Scientist: A phenylalanine, flanked by a glutamate and a proline, marks this site on 7,8-dihydroneopterin aldolase from Cyanobacteriota.

The target sequence is: MDSIQLTGIRYYGYTGYLPEERVLGQWFEVDLTIWLDLATAGQSDAIEDTFDYRGAIAAIKQLITTSKFSLIERLASAIAESVLEFPQVKQVQVRLTKVAPPIPDFTGKISIEIVRTQI

The starting nanobody is: QLQLVESGGGLVQPGGSLRLSCEASGFTVSDFAMGWYRQAPGKQRELVAYIIRSGLTNYADSVKGRFTISRDNAKNTVYLQMNSLRPEDTAIYYCAKQGPSDSYSYSYYWGKGTPVTVSS

Computed backbone of the complex, before any changes:
């Protein structure tokens, strides 16, 4: 099945359990893989036949910058839900990363990766 | 408890107009992606129009410029304004709500449909 990848999407947000995360915020990175049929747009060269990835990016920006969930699992689920609102989307994989989480003595990243399907 | 009630279908001459309504109960229409699908005899159900939570809309190529999807959050209702109707628009029209069906999957909840016939 064909796919579109949107990678390196970074926005500043306040989702997290720690007070530092909720008050000071942090950078999040989103990487999406979106499975859908691309054959129609590939044959027609019509802009209306392609997936609206600009709309998907706008939805991710809105969710990251305005949400204050406790868990990144919830934020990633909300991102997947927004992408699946587009009826041509068959499946989405969301990787959501805390780029520099404010955990003492920890210099790594924290990522989750979820897969959701339209049936 | 969750319910979609379509209305406004009927018989109309080519070039005419109809407005379909989908009144929802058990959920708020602005919280979900909503759409209209149609199924003609012997054909698969096809997308006609959709509106996502942000209010962004899109249409099948066959209806662009003639049909308009909208919602009225105060009435918890989704509409399909159908103008310049053609015989090929004849179908049963279904209101649809997208939502989670299990922990990993999303699907559509369908209304019972309202028939639209376009003929002389």
């Amino acid at each position: 099945m064909d796919s579109i990848q949107l990678t390196g999407i970074r926005y500043y947000g306040y989702t997290g359990y720690l007070p530092e995360e909720r008050v000071l915020g942090q950078w999040f990175e989103v990487d999406l893989t979106i499975w859908l049929d691309l054959a129609t747009a590939g044959q027609s060269d019509a802009i209306e036949d392609t997936f609206d990835y600009r709309g998907a990016i706008a939805a991710i920006k809105q969710l990251i910058t305005t949400s204050k969930f406790s868990l990144i699992e919830r934020l990633a689920s909300a991102i997947a839900e927004s992408v699946l609102e587009f009826p041509q989307v068959k499946q989405v994989q969301v990787r959501l990363t805390k780029v520099a989480p404010p955990i003492p003595d920890f210099t790594g990243k924290i990522s989750i990766e979820i897969v959701r399907t339209q049936i | 408890q969750l319910q979609l009630v379509e209305s406004g279908g009927g018989l109309v001459q080519p070039g005419g107009s109809l407005r379909l309504s989908c009144e929802a109960s058990g959920f708020t229409v602005s919280d979900f992606a909503m759409g209209w699908y149609r199924q003609a005899p012997g054909k698969q159900r096809e997308l006609v129009a959709y509106i996502i939570r942000s209010g962004l809309t899109n249409y099948a190529d066959s209806v662009k410029g003639r049909f308009t999807i909208s919602r009225d959050n105060a009435k918890n209702t989704v509409y399909l304004q159908m103008n310049s109707l053609r015989p090929e628009d004849t179908a049963i029209y279904y209101c649809a709500k997208q939502g989670p069906s299990d922990s990993y999957s999303y699907s559509y909840y369908w209304g019972k449909g309202t028939p639209v016939t376009v003929s002389s």

Colleague: Every structure and binding effect here is computed rather than measured. Numbering runs sequentially along each chain, without an antibody scheme. The starting nanobody is our baseline until a candidate outranks it.

Scientist: The first candidate edits the binder's Ile52 to Lys, Arg53 to Asn and Ser105 to Leu. What happens?

Colleague: Ile52 rests on target Glu85 and Phe86, Arg53 forms a salt bridge with Glu85 and a hydrogen bond with target Ser82, and Ser105 meets target Ile119. The candidate ranks far worse, with no reliable pose. Losing the salt bridge may matter, but the edits cannot be separated.

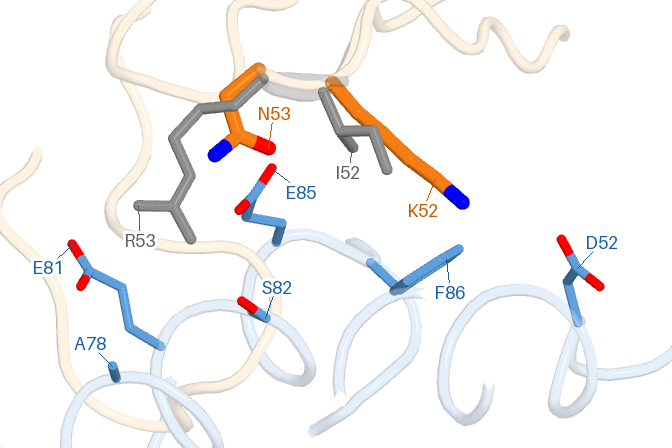
Arg53 to Asn and Ile52 to Lys are overlaid on the baseline pose near target Glu85 and Phe86, with old side chains gray, new ones orange and target residues blue. Each close-up shows one of several predicted models, with close polar atoms joined by dashes; the discussion ignores those that don't recur across predictions.

Scientist: What about Tyr106 to Arg, in CDR3?

Colleague: Tyr106 lies against target Glu81, Leu84 and Arg116, and pairs its backbone with Thr117 and Ile119. The edit is expected to hurt badly. No convincing placement emerges, suggesting that this pose relies on the ring's packing.

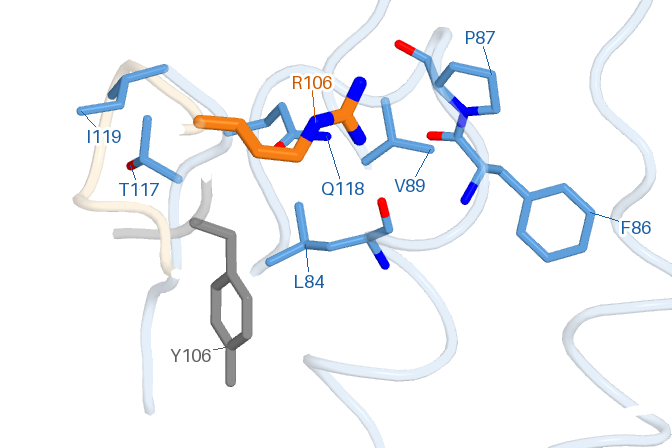
Tyr106 to Arg is overlaid on the baseline pose near target Leu84 and Gln118.

Scientist: And Tyr106 to Val?

Colleague: With the same contacts at stake, it comes out far behind in the prediction. Its position is uncertain; a small hydrophobic group apparently cannot replace the ring.

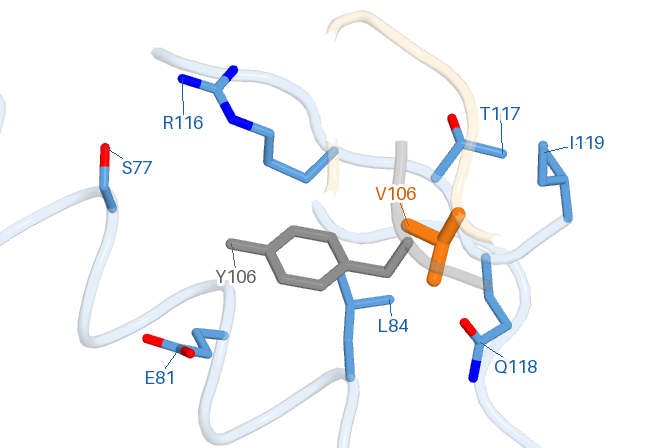
Tyr106 to Val is overlaid on the baseline pose near target Glu81, Leu84 and Arg116.

Scientist: How does Leu56 to Val fare, in CDR2?

Colleague: Leu56 only grazes target Asp52 and Phe86. The candidate ranks far worse and lacks a dependable pose, which such faint contacts do not explain.

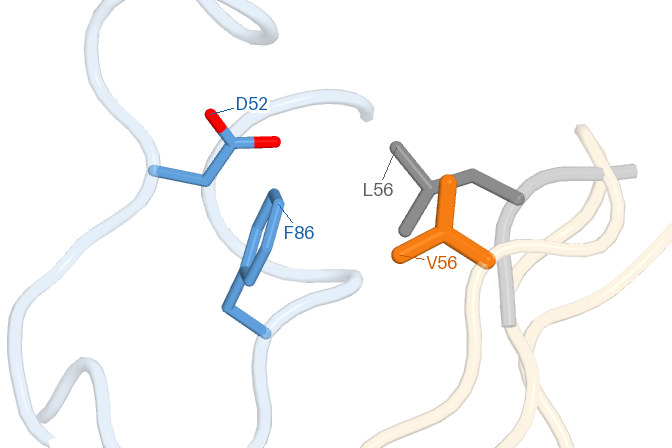
Leu56 to Val appears with target Asp52 and Phe86.

Scientist: Suppose we combine Tyr106 to Glu, Ser107 to Thr and Tyr108 to Thr?

Colleague: Alongside Tyr106's contacts, Ser107 touches target Ile119 and Tyr108 touches target Gln118. This is expected to be a much weaker binder, with no clear placement. Removing the ring at 106 could suffice, judging by the single edits.

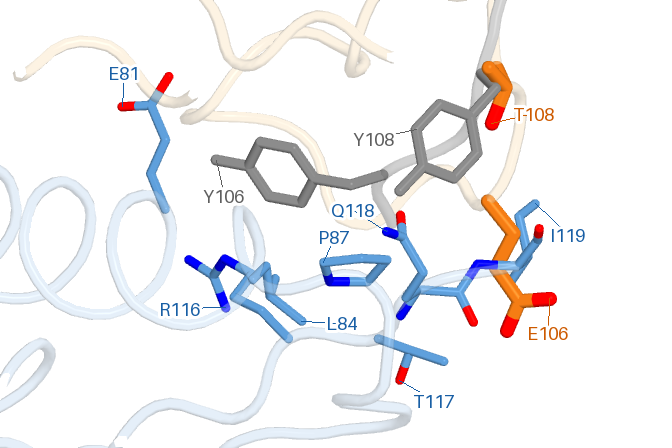
Tyr106 to Glu and Tyr108 to Thr are overlaid on the baseline pose near target Glu81 and Gln118.

Scientist: What about Ala33 to Tyr, in CDR1?

Colleague: Ala33 sits against target Glu85. Tyrosine ranks far worse and leaves the pose unresolved, perhaps because there is no room for a ring.

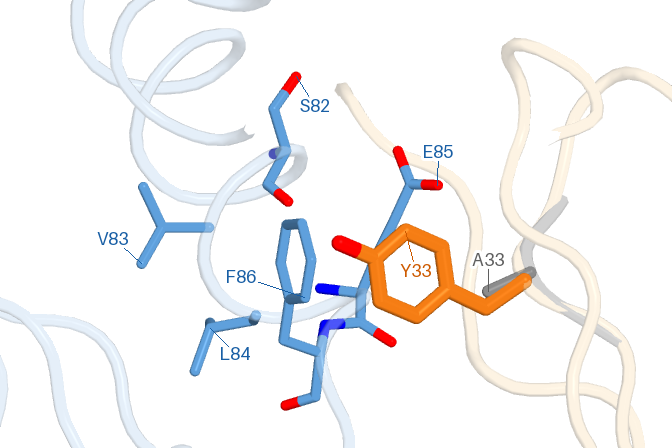
Ala33 to Tyr is overlaid on the baseline pose near target Glu85.

Scientist: And Asn58 to Gln, in CDR2?

Colleague: Asn58 has no consistent contact with the target. The candidate is predicted to bind more tightly and becomes the baseline. Gln58 meets target Pro87 and hydrogen-bonds to Gln88, probably because its extra methylene extends the amide's reach. Binder Tyr50 also gains a hydrogen bond to target Glu85's backbone, and Tyr106's backbone gains one to target Gln118.

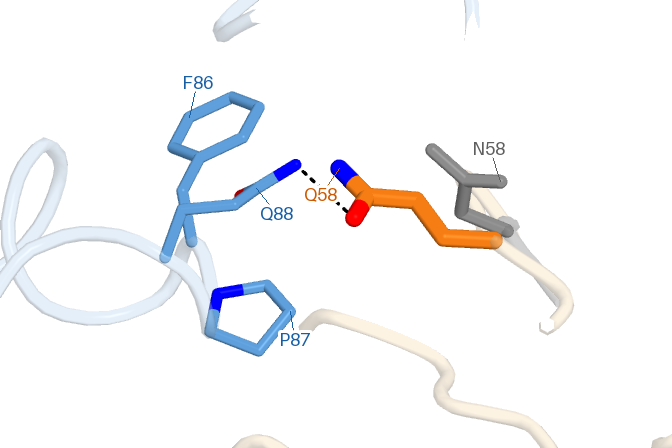
Asn58 to Gln appears with target Phe86, Pro87 and Gln88.

Scientist: What follows from Tyr50 to Trp, Leu56 to Val and Tyr104 to Glu?

Colleague: Besides that hydrogen bond, Tyr50 touches target Pro87. Leu56 brushes target Phe86, while Tyr104 rests on target Arg116 and pairs backbones with Thr117. The candidate ranks worse. The pose shifts: Trp50 adds target Phe86, Val56 reaches target Gly55, Ala58 and Ala59, and Glu104 merely skims target Ile119. Lost CDR3 contacts may outweigh the gains, though no edit is isolated.

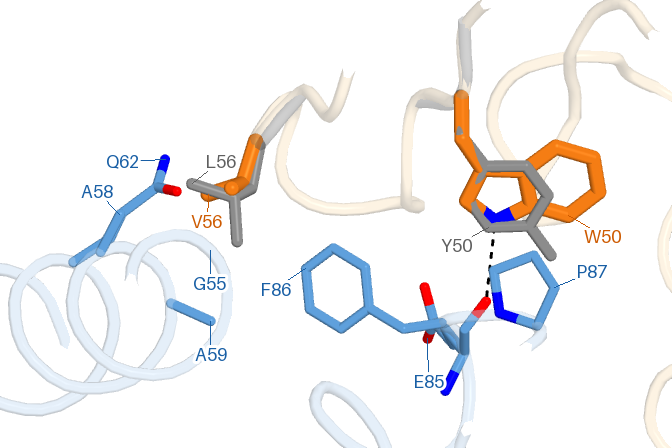
Tyr50 to Trp and Leu56 to Val appear near target Ala58 and Phe86, with the old binder overlaid on the new pose.

Scientist: How about Tyr104 to Glu, Ser105 to Val and Tyr106 to Arg?

Colleague: The old residues line the target's tail, from Arg116 to Ile119. Predicted binding is far weaker, with no trustworthy pose, plausibly because two supporting rings disappear.

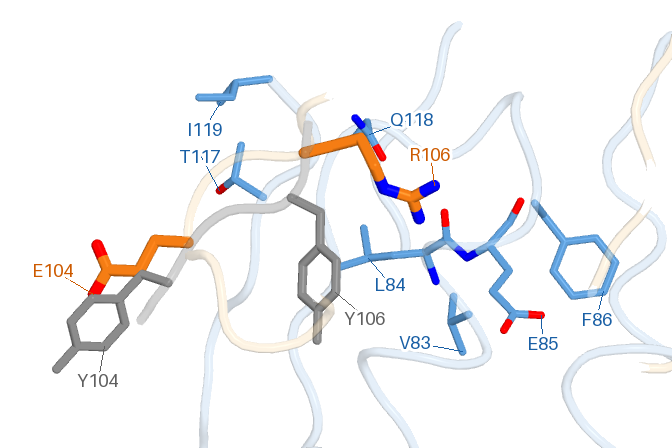
Tyr106 to Arg and Tyr104 to Glu are overlaid on the baseline pose near target Thr117 and Ile119.

Scientist: And Tyr106 to Arg alone, now that Gln58 is present?

Colleague: Here Tyr106 nestles against target Glu81, Leu84 and Gln118. The edit again ranks far worse, without a settled placement. Gln58 seems unable to compensate.

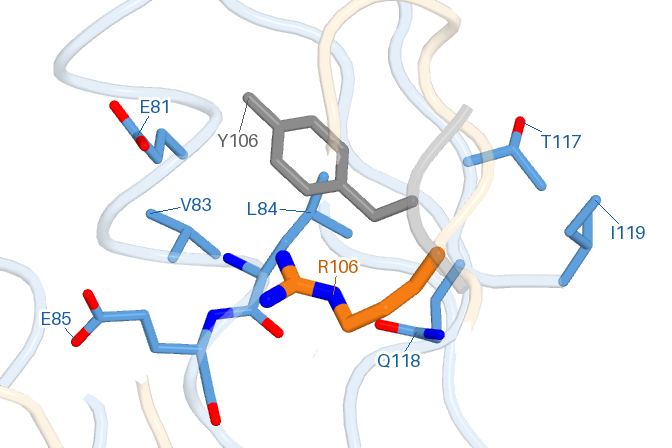
Tyr106 to Arg is overlaid on the baseline pose near target Glu81, Leu84 and Gln118.

Scientist: What about Ser54 to Ile, Leu56 to Val and Tyr106 to Arg?

Colleague: Ser54 has no lasting contact, Leu56 brushes target Phe86, and Tyr106 holds the target's tail. This candidate comes out ahead in the prediction, so all three edits join the baseline.

The pose shifts. Ile54 lies against the target's helical Ala59, Gln62 and Leu63, with a backbone hydrogen bond to Gln62. Val56 covers target Gly55, Ala58, Ala59 and Phe86, while Arg106 only grazes target Pro87. Binder Lys64 gains a salt bridge with target Asp52. Hydrophobic packing by CDR2 plausibly makes Tyr106 dispensable. The edits at 56 and 106 each rank far worse alone, so the credit belongs to the combination.

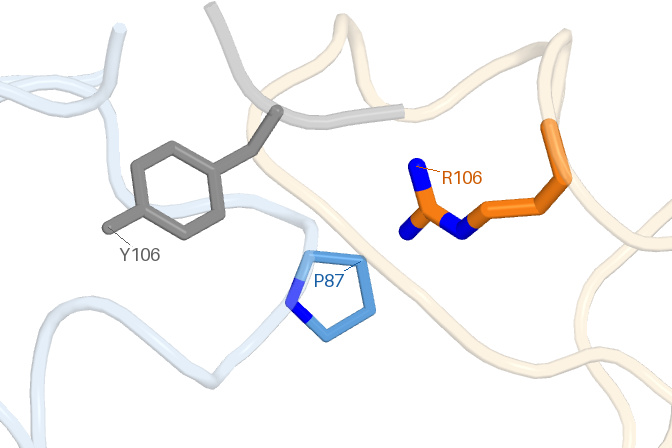
Tyr106 to Arg appears near target Pro87, with the old binder overlaid on the new pose.

Scientist: How does Tyr50 to Trp do by itself?

Colleague: Tyr50 now rests on target Phe86 and Pro87 and hydrogen-bonds to Glu85's backbone. The edit is expected to help and is carried forward. Trp50 keeps the same partners, so its broader ring may simply cover them better while still donating a hydrogen bond.

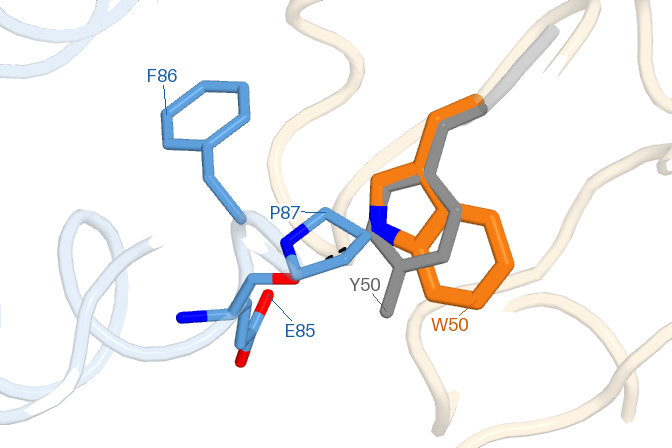
Tyr50 to Trp appears with target Glu85, Phe86 and Pro87.

Scientist: And Tyr108 to Ile?

Colleague: Tyr108 hardly reaches target Pro87. The ranking is about the same, and the baseline stays. Ile108 has no regular partner, suggesting that this position now contributes little.

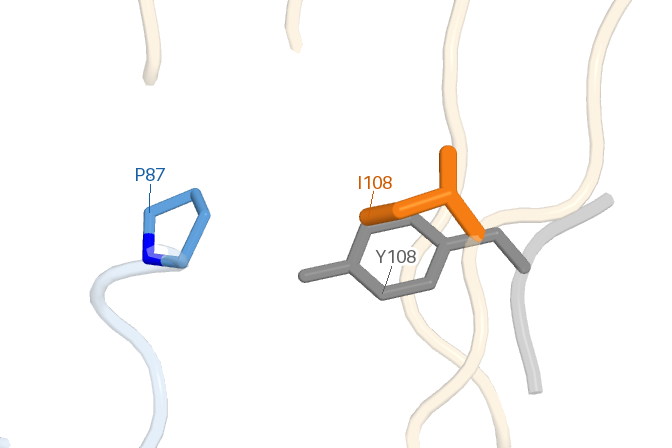
Tyr108 to Ile appears with target Pro87.

Scientist: What does Ile54 to His do?

Colleague: Ile54 fits against target Ala59, Gln62 and Leu63. The candidate is predicted to bind far more weakly. His54 keeps the Leu63 contact and the backbone bond to Gln62, and adds a hydrogen bond to target Ser82, but loses packing against Ala59 and Gln62. Nonpolar fit seems worth more here than an extra polar bond.

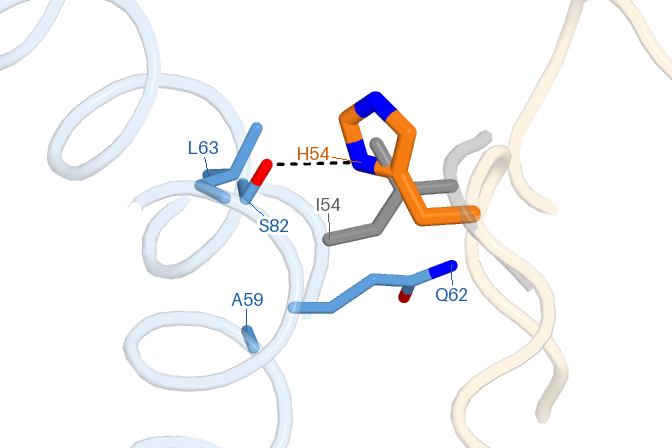
Ile54 to His appears with target Ala59, Gln62, Leu63 and Ser82.

Scientist: Suppose we take Trp50 to Tyr, Ile52 to Leu and Val56 to Leu?

Colleague: All three touch target Phe86, with Ile52 also on target Ser82 and Glu85, and Val56 on the helix. The candidate falls far behind in the prediction. Leu52 keeps those partners, but Tyr50 loses Phe86, and Leu56 loses target Gly55 and Phe86. Poorer enclosure of the phenylalanine is a likely cause, though each edit's share is unknown.

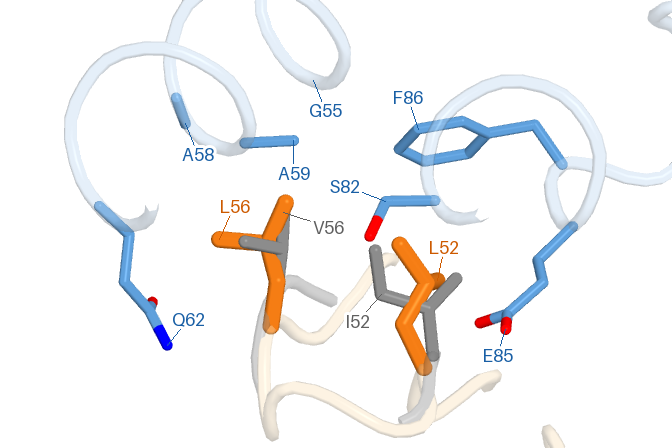
Val56 to Leu and Ile52 to Leu appear with target Gly55, Ser82 and Phe86.

Scientist: And Tyr104 to Glu?

Colleague: Tyr104 now just skims target Ile119. Predicted binding is essentially unchanged, so the baseline keeps tyrosine. Glu104 makes no stable contact, and there is probably little to lose in this pose.

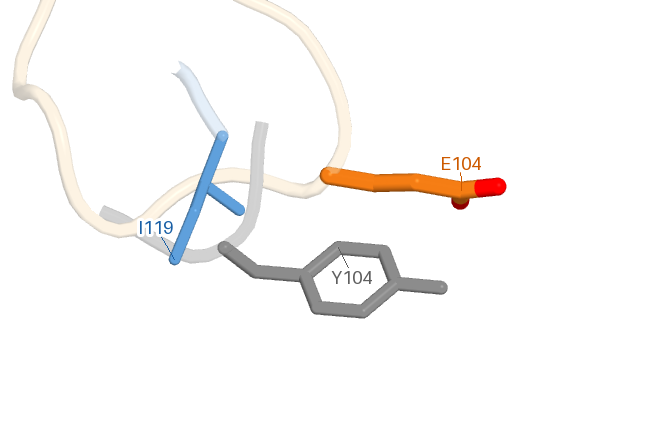
Tyr104 to Glu appears with target Ile119.

Scientist: Which design ranks best overall?

Colleague: The one carrying Tyr50 to Trp, Ser54 to Ile, Leu56 to Val, Asn58 to Gln and Tyr106 to Arg. It ranks far better than the start, with a confidently predicted interface. In the final model, its Arg106 hydrogen-bonds to target Gln118.

Its sequence is: QLQLVESGGGLVQPGGSLRLSCEASGFTVSDFAMGWYRQAPGKQRELVAWIIRIGVTQYADSVKGRFTISRDNAKNTVYLQMNSLRPEDTAIYYCAKQGPSDSYSRSYYWGKGTPVTVSS

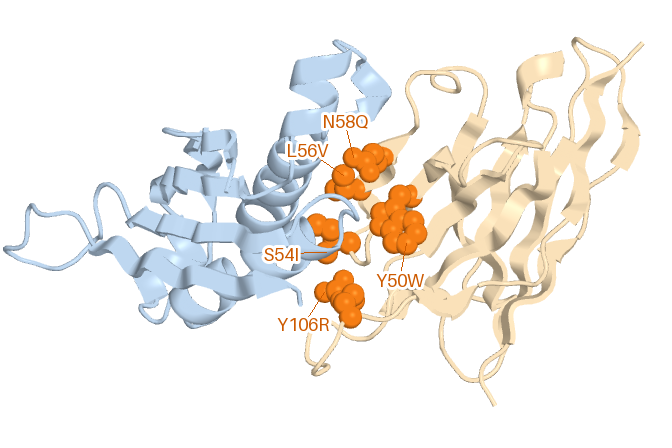
The whole final complex shows the target in pale blue and the binder in pale orange, with side chains that differ from the start as orange spheres.

Scientist: So what does this target want from a binder?

Colleague: The predictions favor a CDR2 that surrounds target Phe86 and covers the neighboring helix. On the binder, that means a broad aromatic hydrogen-bond donor at 50, branched hydrophobic residues like Ile52, Ile54 and Val56, and an amide at 58 long enough to reach target Gln88. Around them, binder Arg53 pairs with target Glu81 and Glu85, and binder Lys64 with target Asp52.

They disfavor a bulky ring at binder position 33, histidine at 54, and removing Tyr106 before CDR2 engages the helix. Once it does, positions 104 and 108 appear tolerant of change.